Refining a minibinder against a Halobacillus JAB1/MPN/MOV34 domain

The binder covered a helix on the target, the neighboring loops and the strands beside them, a surface that mixes hydrophobic side chains with charged ones. The target was a JAB1/MPN/MOV34 metalloenzyme domain-containing protein from Halobacillus, possibly a single domain of it, and the binder was a helical protein of 75 residues.

Target sequence: MEWVEVRIAQQLYQQMVDHGYTSLPNEACGMASGKDGQIEQVWPLVNERPSPHRFFVSKSIVFSTLEAIEQSGQQVLAIYHTHPGTAPVPSSYDLQSHPDTKVKMLIISYKFTPPHSACYSVLSGRYVKHPFHIGDR

Starting binder: MEEIELTDEQIEEIVEVLEEAVRRLRSPDTALSVVAMHAAQSGYPEQAQLIRSIIRRDYFERGISAEELRRRLRR

This is the structural model for those sequences.
């Protein structure tokens, strides 16, 4: 099912938002894992080359995070990152660096107060907005 | 214009990352994600989509050897 809605509880979504706030003016990034479109855990990562326009996570950290997700019986549902000052729309760098067509791209933009977010499916260097729901449950 | 070819050093790094990912992770999709992120972050983001495509189709789906993968990445 290519178009399974991505869902996240408000408390978990707020964890992503807070991570982005503490990283300003630089991009933050992380992973979201779960099952069947339901995000159940957020994995904030340290941007190892701080920048307002890009993020970098070492190979070692990526490996250990993905191992932990697999050991928890979950799958990576999305990779999130933040845009400190631009709209929540993928850059050309974001599209080129996105690793997998099954994993969604979540972008949280701080151009607005409160932040705006969007979720995308990325395929062959193009993107399409993907259904995304933030709810209490 | 044609794509910029990878150096031998870049190809070796990609294959080493791939082999480590396959050894440590259970899912080919997850291993591919590691390799694609490495390529983009290592200064050849324009080639990352092509590299991901070759590895998914040829290495994981068709089962070519790492040696054959090196030859295909030279293109």
């Amino acid at each position: 099912m290519e178009w399974v809605e991505v869902r996240i509880a408000q408390q978990l979504y707020q964890q992503m938002v807070d991570h982005g706030y503490t990283s300003l003016p630089n991009e933050a990034c992380g992973m979201a894992s779960g099952k069947d479109g339901q995000i159940e855990q957020v994995w904030p990562l340290v941007n190892e080359r701080p920048s307002p326009h890009r993020f970098f996570v070492s190979k070692s950290i990526v490996f250990s995070t993905l191992e932990a997700i697999e050991q928890s019986g979950q799958q990576v549902l999305a990779i999130y990152h933040t845009h400190p000052g631009t709209a929540p729309v993928p850059s050309s760098y974001d599209l080129q660096s996105h690793p997998d067509t099954k994993v969604k791209m979540l972008i949280i933009s701080y151009k607005f107060t409160p932040p705006h977010s969007a979720c995308y499916s990325v395929l062959s260097g193009r993107y399409v907005k993907h259904p995304f729901h933030i709810g209490d449950r | 214009m044609e794509e910029i070819e990878l150096t031998d050093e870049q190809i070796e790094e990609i294959v080493e990352v791939l082999e480590e990912a396959v050894r440590r992770l259970r899912s080919p999709d997850t291993a591919l994600s590691v390799v694609a992120m490495h390529a983009a972050q290592s200064g050849y983001p324009e080639q990352a989509q092509l590299i991901r495509s070759i590895i998914r189709r040829d290495y994981f789906e068709r089962g070519i050897s790492a040696e054959e993968l090196r030859r295909r990445l030279r293109r």

At the start, the binder's first helix lay against target K59, F63 and E67. Its second helix ran from target L66 past V62 and P99 to F56, and its third met the stretch from target Y93 to D100. Each mutant was made from the best design so far, called the template, and compared with it. All structures and outcomes here were computed, with binding judged at the predicted interface, and none was measured.

The S53->D mutant was predicted to bind about as strongly as the template. Neither serine nor aspartate at this position in the binder's third helix made steady contact with the target, so the new charge had no evident partner. Some contacts shifted elsewhere, including a new hydrogen bond from binder T30 to target E70. The change was not kept.

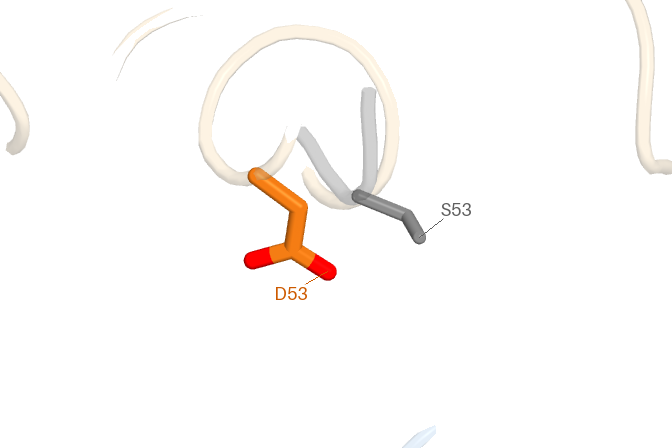
S53->D, with no target residue near enough to draw; in the close-ups, the old side chain is gray, the new one orange and target residues blue. In every panel, a dashed line is a polar contact in that particular model; only those that persist from model to model count as bonds in the text.

What L25->N + E46->K did was reduce predicted binding. Binder L25, in the loop after the first helix, had rested on target F63, L66 and E67, while binder E46 in the third helix only grazed target Q96. The mutant could not be placed reliably on the target. Losing the leucine's hydrophobic contact is a plausible cause, but it could not be separated from the charge reversal. Both changes were dropped.

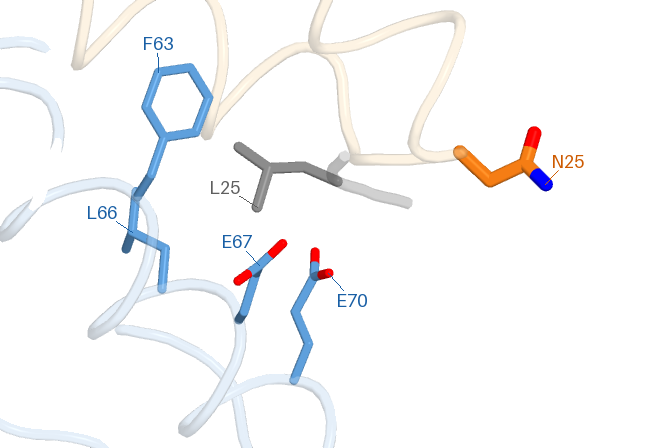
L25->N, laid onto the earlier design's pose, with target F63, L66, E67 and E70.

For T30->G, the prediction was binding roughly unchanged from the template. Binder T30, early in the second helix, had leaned on target L66. Glycine has no side chain to offer there and tends to loosen helices. The mutant's position on the target was uncertain, so the tie said little about that contact, and the template stayed.

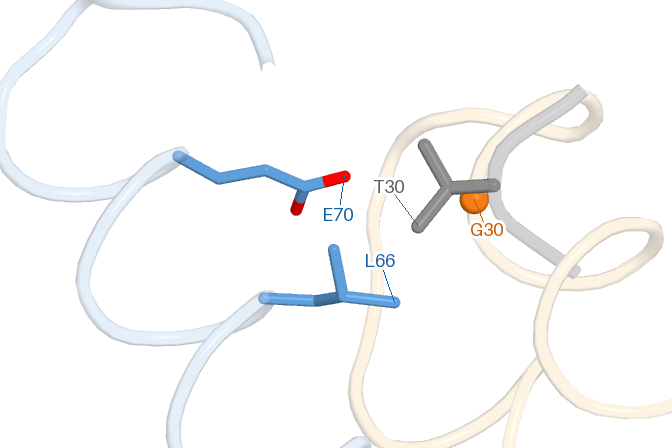
T30->G with target L66 and E70.

Given R26->N + Q41->L, the mutant was expected to roughly equal the template. In the binder's first loop, a backbone hydrogen bond from R26 to target E70 gave way to packing by asparagine. In the second helix, Q41 had touched target F56 and hydrogen-bonded to the backbone of V57. Leucine instead met target F55, V57 and V62, with a bond to V57 now running between backbones. The pose shifted and binder L25 lost target L66, so gains and losses may have canceled. Neither change was kept.

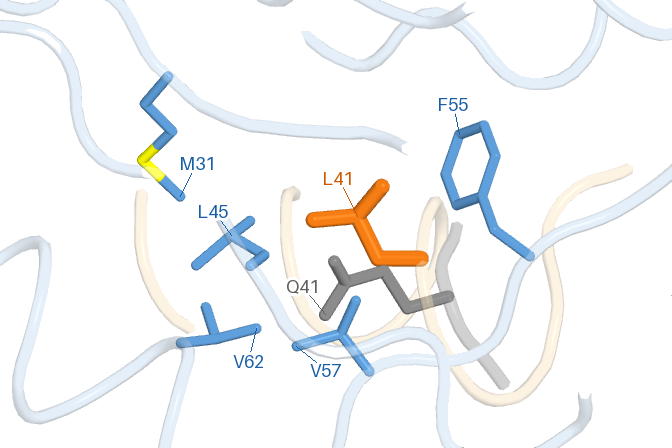
Q41->L, with the old binder laid onto the new pose, beside target M31, L45, F55, V57 and V62.

The S33->R mutant was modeled as binding about as well as the template. Binder S33, in the second helix, had touched target P99 and hydrogen-bonded to D100. Arginine formed a salt bridge with target D100 and reached V103, while binder R56 came near the like charge of target K102. Salt bridges must compete with water, which may be why this one brought no clear gain. Serine stayed.

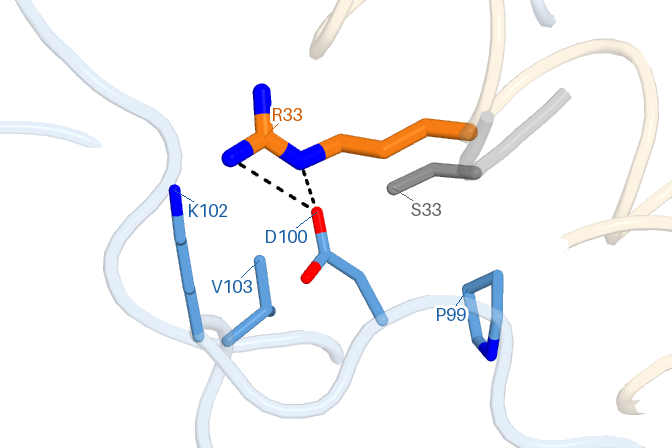
S33->R with target P99, D100, K102 and V103.

The effect of V34->A was to boost predicted binding. Both residues, in the binder's second helix, sat against target F63, and binder T30 gained a hydrogen bond to target E70. That bond had also appeared in mutants that merely tied, so it is a poor explanation. Alanine is smaller and favors helices more than valine does, and may have let the helix settle more comfortably. This mutant became the template.

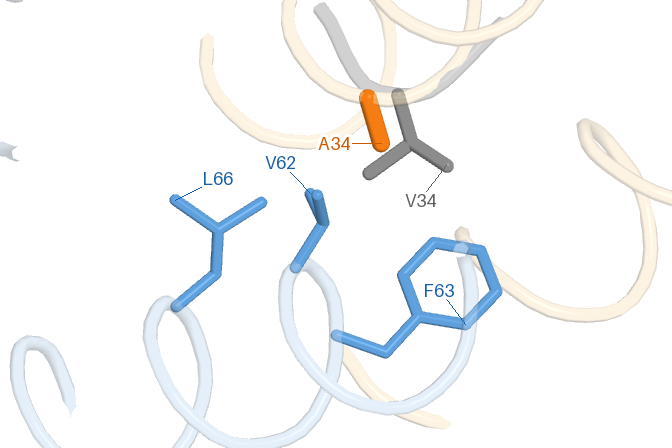
V34->A with target V62, F63 and L66.

With M37->E, the prediction was weaker binding than the template. Binder M37, in the second helix, had lain against target V62. Glutamate found no steady contact, and the binder adopted a different pose. A charge is costly to bury among hydrophobic side chains, which probably made this spot unsuitable for it. The change was discarded.

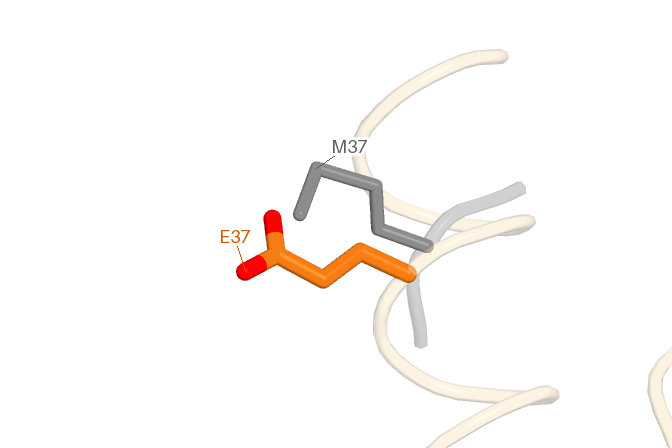
M37->E, with the old binder laid onto the new pose and no target residue near enough to draw.

Given M37->W, the mutant was expected to surpass the template. Where methionine had reached only target V62, tryptophan also met M31, L45, F55, V57 and I79. These residues form a hydrophobic pocket, and the broad indole ring apparently filled it well enough to outweigh the loss of binder L25's contact with target F63 and binder S33's with target P99. W37 was carried forward.

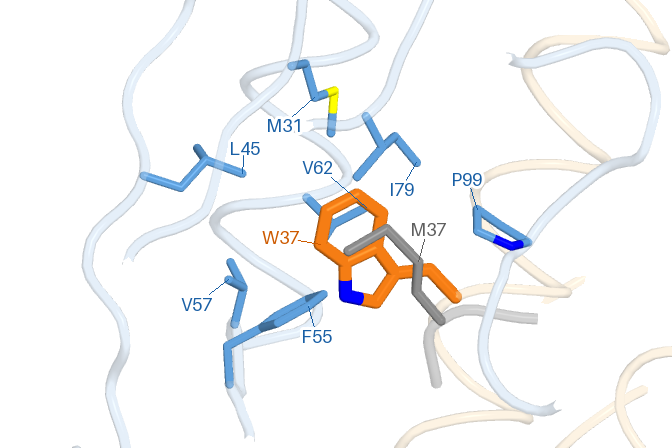
M37->W with target M31, L45, F55, V57, V62, I79 and P99.

The E20->K mutant was predicted to bind more weakly than the template. Binder E20, in the first helix, had formed a salt bridge with target K59 while resting on F63. Lysine kept the F63 contact but lost the bridge, and binder R24 no longer packed against target E67. A positive charge near target K59 was the likely problem, and glutamate was retained.

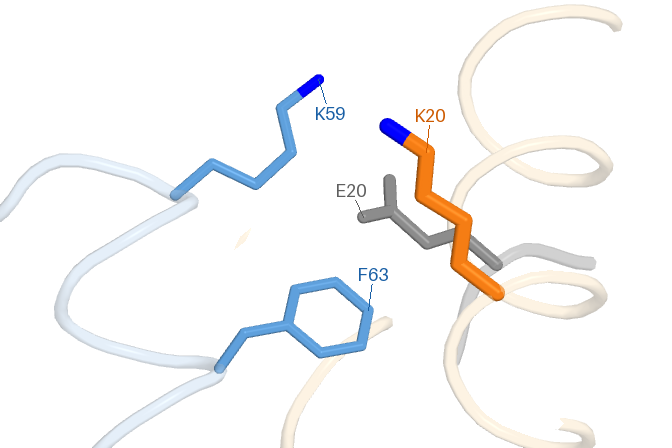
E20->K with target K59 and F63.

Making S27->A left predicted binding about where it was. This residue in the binder's first loop hydrogen-bonded to target E70 through its backbone, and alanine did the same. A backbone bond can survive a change of side chain, which probably explains the tie. The template stayed.

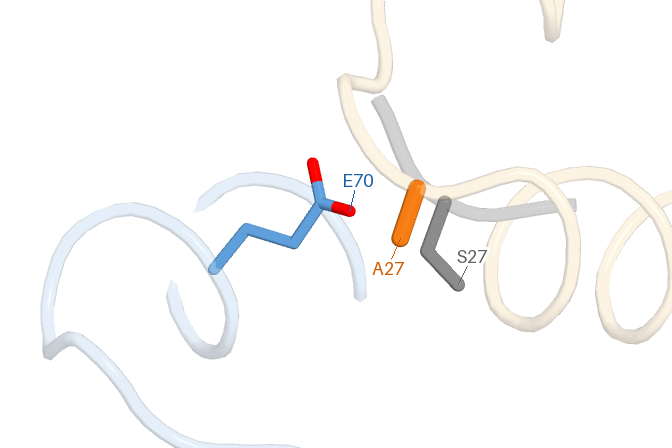
S27->A with target E70.

For A21->P, the prediction was far weaker binding than the template. Binder A21 had sat against target F63 from within the first helix, and the mutant had no dependable pose. Proline lacks the backbone hydrogen that a helix needs for its internal bonds, so it probably distorted the segment that covered target F63. The change was rejected.

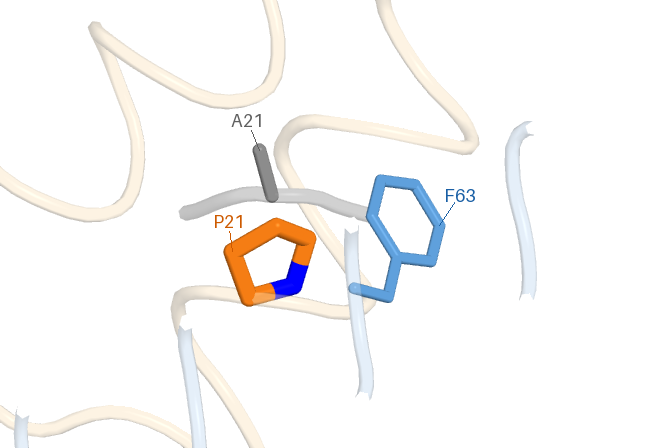
A21->P with target F63.

Given S33->L, the mutant was expected to outdo the template. By now, binder S33 only brushed target P99, D100 and V103. Leucine settled against target V76 and P99, while binder Q49 gained a hydrogen bond to the backbone of target H98 and binder R52 a salt bridge to target D100. Since arginine had only tied here, albeit on an earlier template, hydrophobic contact seemed to matter more than length alone. L33 joined the template.

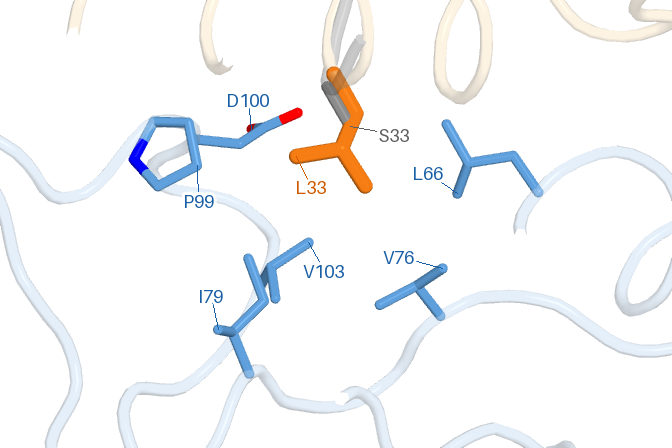
S33->L with target L66, V76, I79, P99, D100 and V103.

The T30->A + R52->W mutant was predicted to bind about as strongly as the template. Alanine gave up binder T30's hydrogen bond to target E70 and only grazed L66. In the third helix, binder R52 had formed a salt bridge with target D100 and a hydrogen bond with T101, whereas tryptophan lay on P99. Binder R56 picked up a bridge to target D100, perhaps compensating. Neither change was kept.

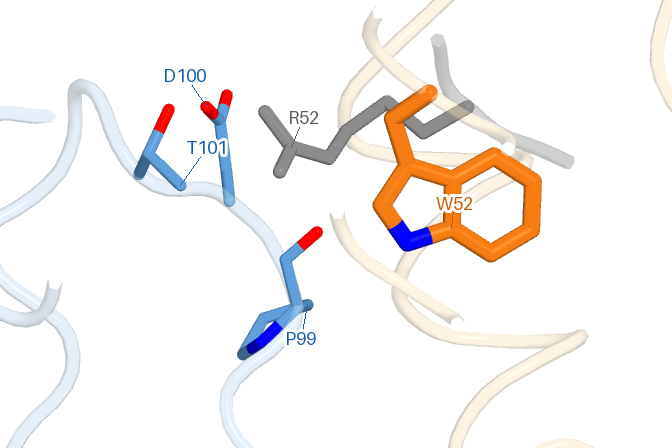
R52->W with target P99, D100 and T101.

What R24->L did was leave predicted binding much as it was. Binder R24, in the first helix, had lain across target F63 and E67 and formed a salt bridge with the latter. Leucine touched both without the bridge, and binder W37 lost contact with target V57. The tie suggested that nonpolar contact could do much of the arginine's job. R24 stayed.

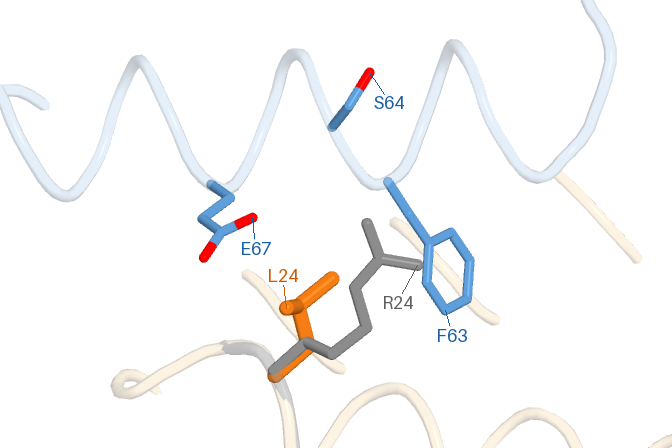
R24->L with target F63, S64 and E67.

With P45->A + S53->D, the prediction was stronger binding than the template. Both positions lay in the binder's third helix. Alanine, like proline, only skimmed target Q96, and position 53 still had no steady partner. The salt bridge to target D100 passed from binder R52 to R56, but these contacts did not explain the gain. S53->D alone had tied on the starting design, which hints at the alanine, though P45->A was never tested alone. Both changes were carried forward.

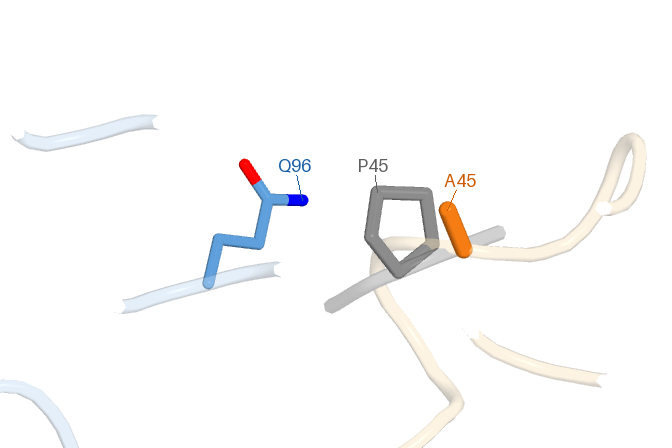
P45->A with target Q96.

Given M1->H, the mutant was expected to match the template. Neither residue, at the binder's amino terminus, held any steady contact with the target, so little effect was unsurprising. Methionine stayed.

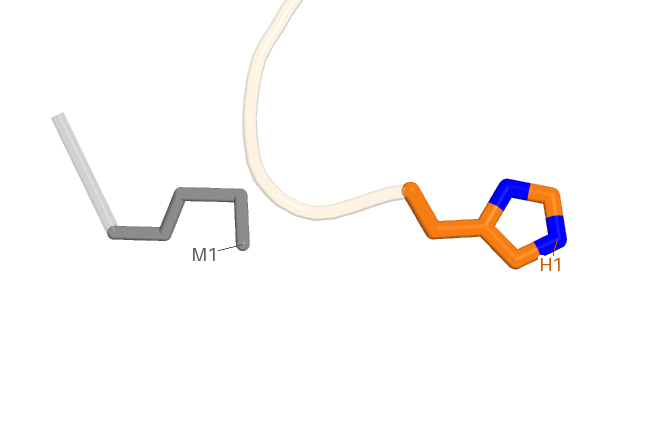
M1->H, with the old binder laid onto the new pose and no target residue near enough to draw.

The W37->F mutant was modeled as binding more weakly than the template. Phenylalanine still touched target M31, F55, V57, V62, I79 and P99 but no longer reached L45, and binder V17 lost its contact with target K59. The smaller ring probably left part of the pocket unfilled, consistent with tryptophan's earlier advantage over methionine. W37 was retained.

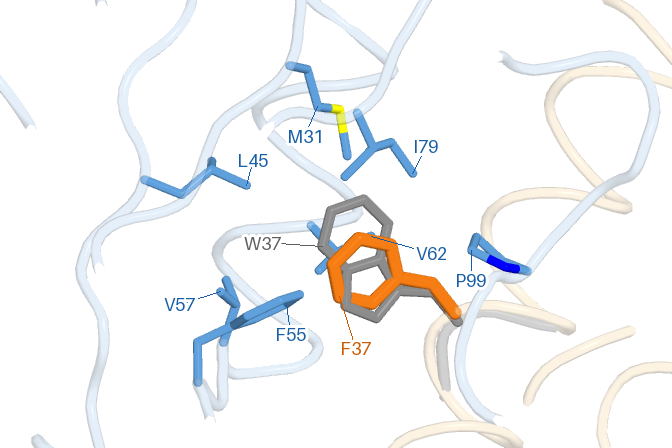
W37->F with target M31, L45, F55, V57, V62, I79 and P99.

On its own, T30->A left predicted binding about the same. Binder T30 had rested on target L66 and E70 and hydrogen-bonded to E70, whereas alanine only brushed them. Binder R26 also lost some contact with target E70, while binder L25 moved against it. As with the earlier changes here, threonine appeared dispensable, but the template stayed.

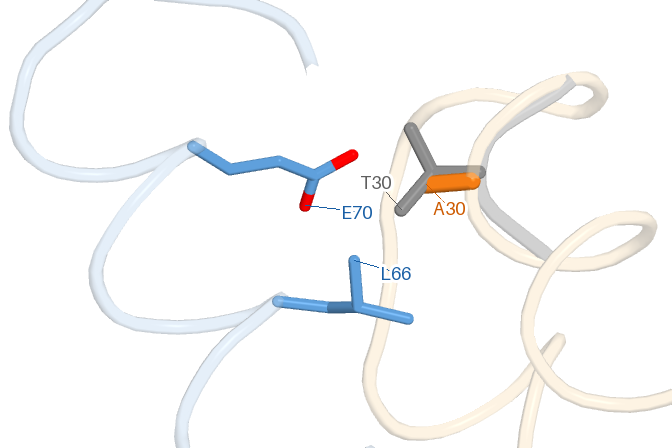
T30->A with target L66 and E70.

The best design overall carried S33->L + V34->A + M37->W + P45->A + S53->D. It was predicted to bind far better than the starting binder, with a confidently modeled interface.

Final binder: MEEIELTDEQIEEIVEVLEEAVRRLRSPDTALLAVAWHAAQSGYAEQAQLIRDIIRRDYFERGISAEELRRRLRR

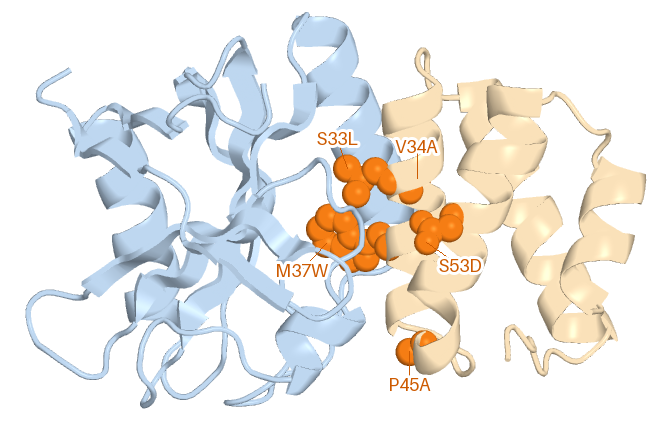
The whole final complex, with the target pale blue, the binder pale orange and the side chains that differ from the start as orange spheres.

For this target, the predictions favored hydrophobic side chains of the right size along the binder's second helix. Position 37 did best with tryptophan in the pocket lined by target M31, L45, F55, V57, V62 and I79, and worse with methionine, phenylalanine or glutamate. Position 33 favored leucine against target V76 and P99, while position 34 favored a small alanine beside target F63.

In the first helix, the predictions favored glutamate at 20, opposite target K59, and alanine at 21, against target F63. Reversing that charge or putting proline at 21 is best avoided. Binder L25, on target L66 and E67, also looked worth keeping, and A45 with D53 was favored, though both conclusions rest on paired changes. Polar contacts with target E67, E70 and D100 were more negotiable: the changes tried at binder positions 24, 26, 27, 30 and 52, some in pairs, made little predicted difference, and a new salt bridge from position 33 brought no clear gain.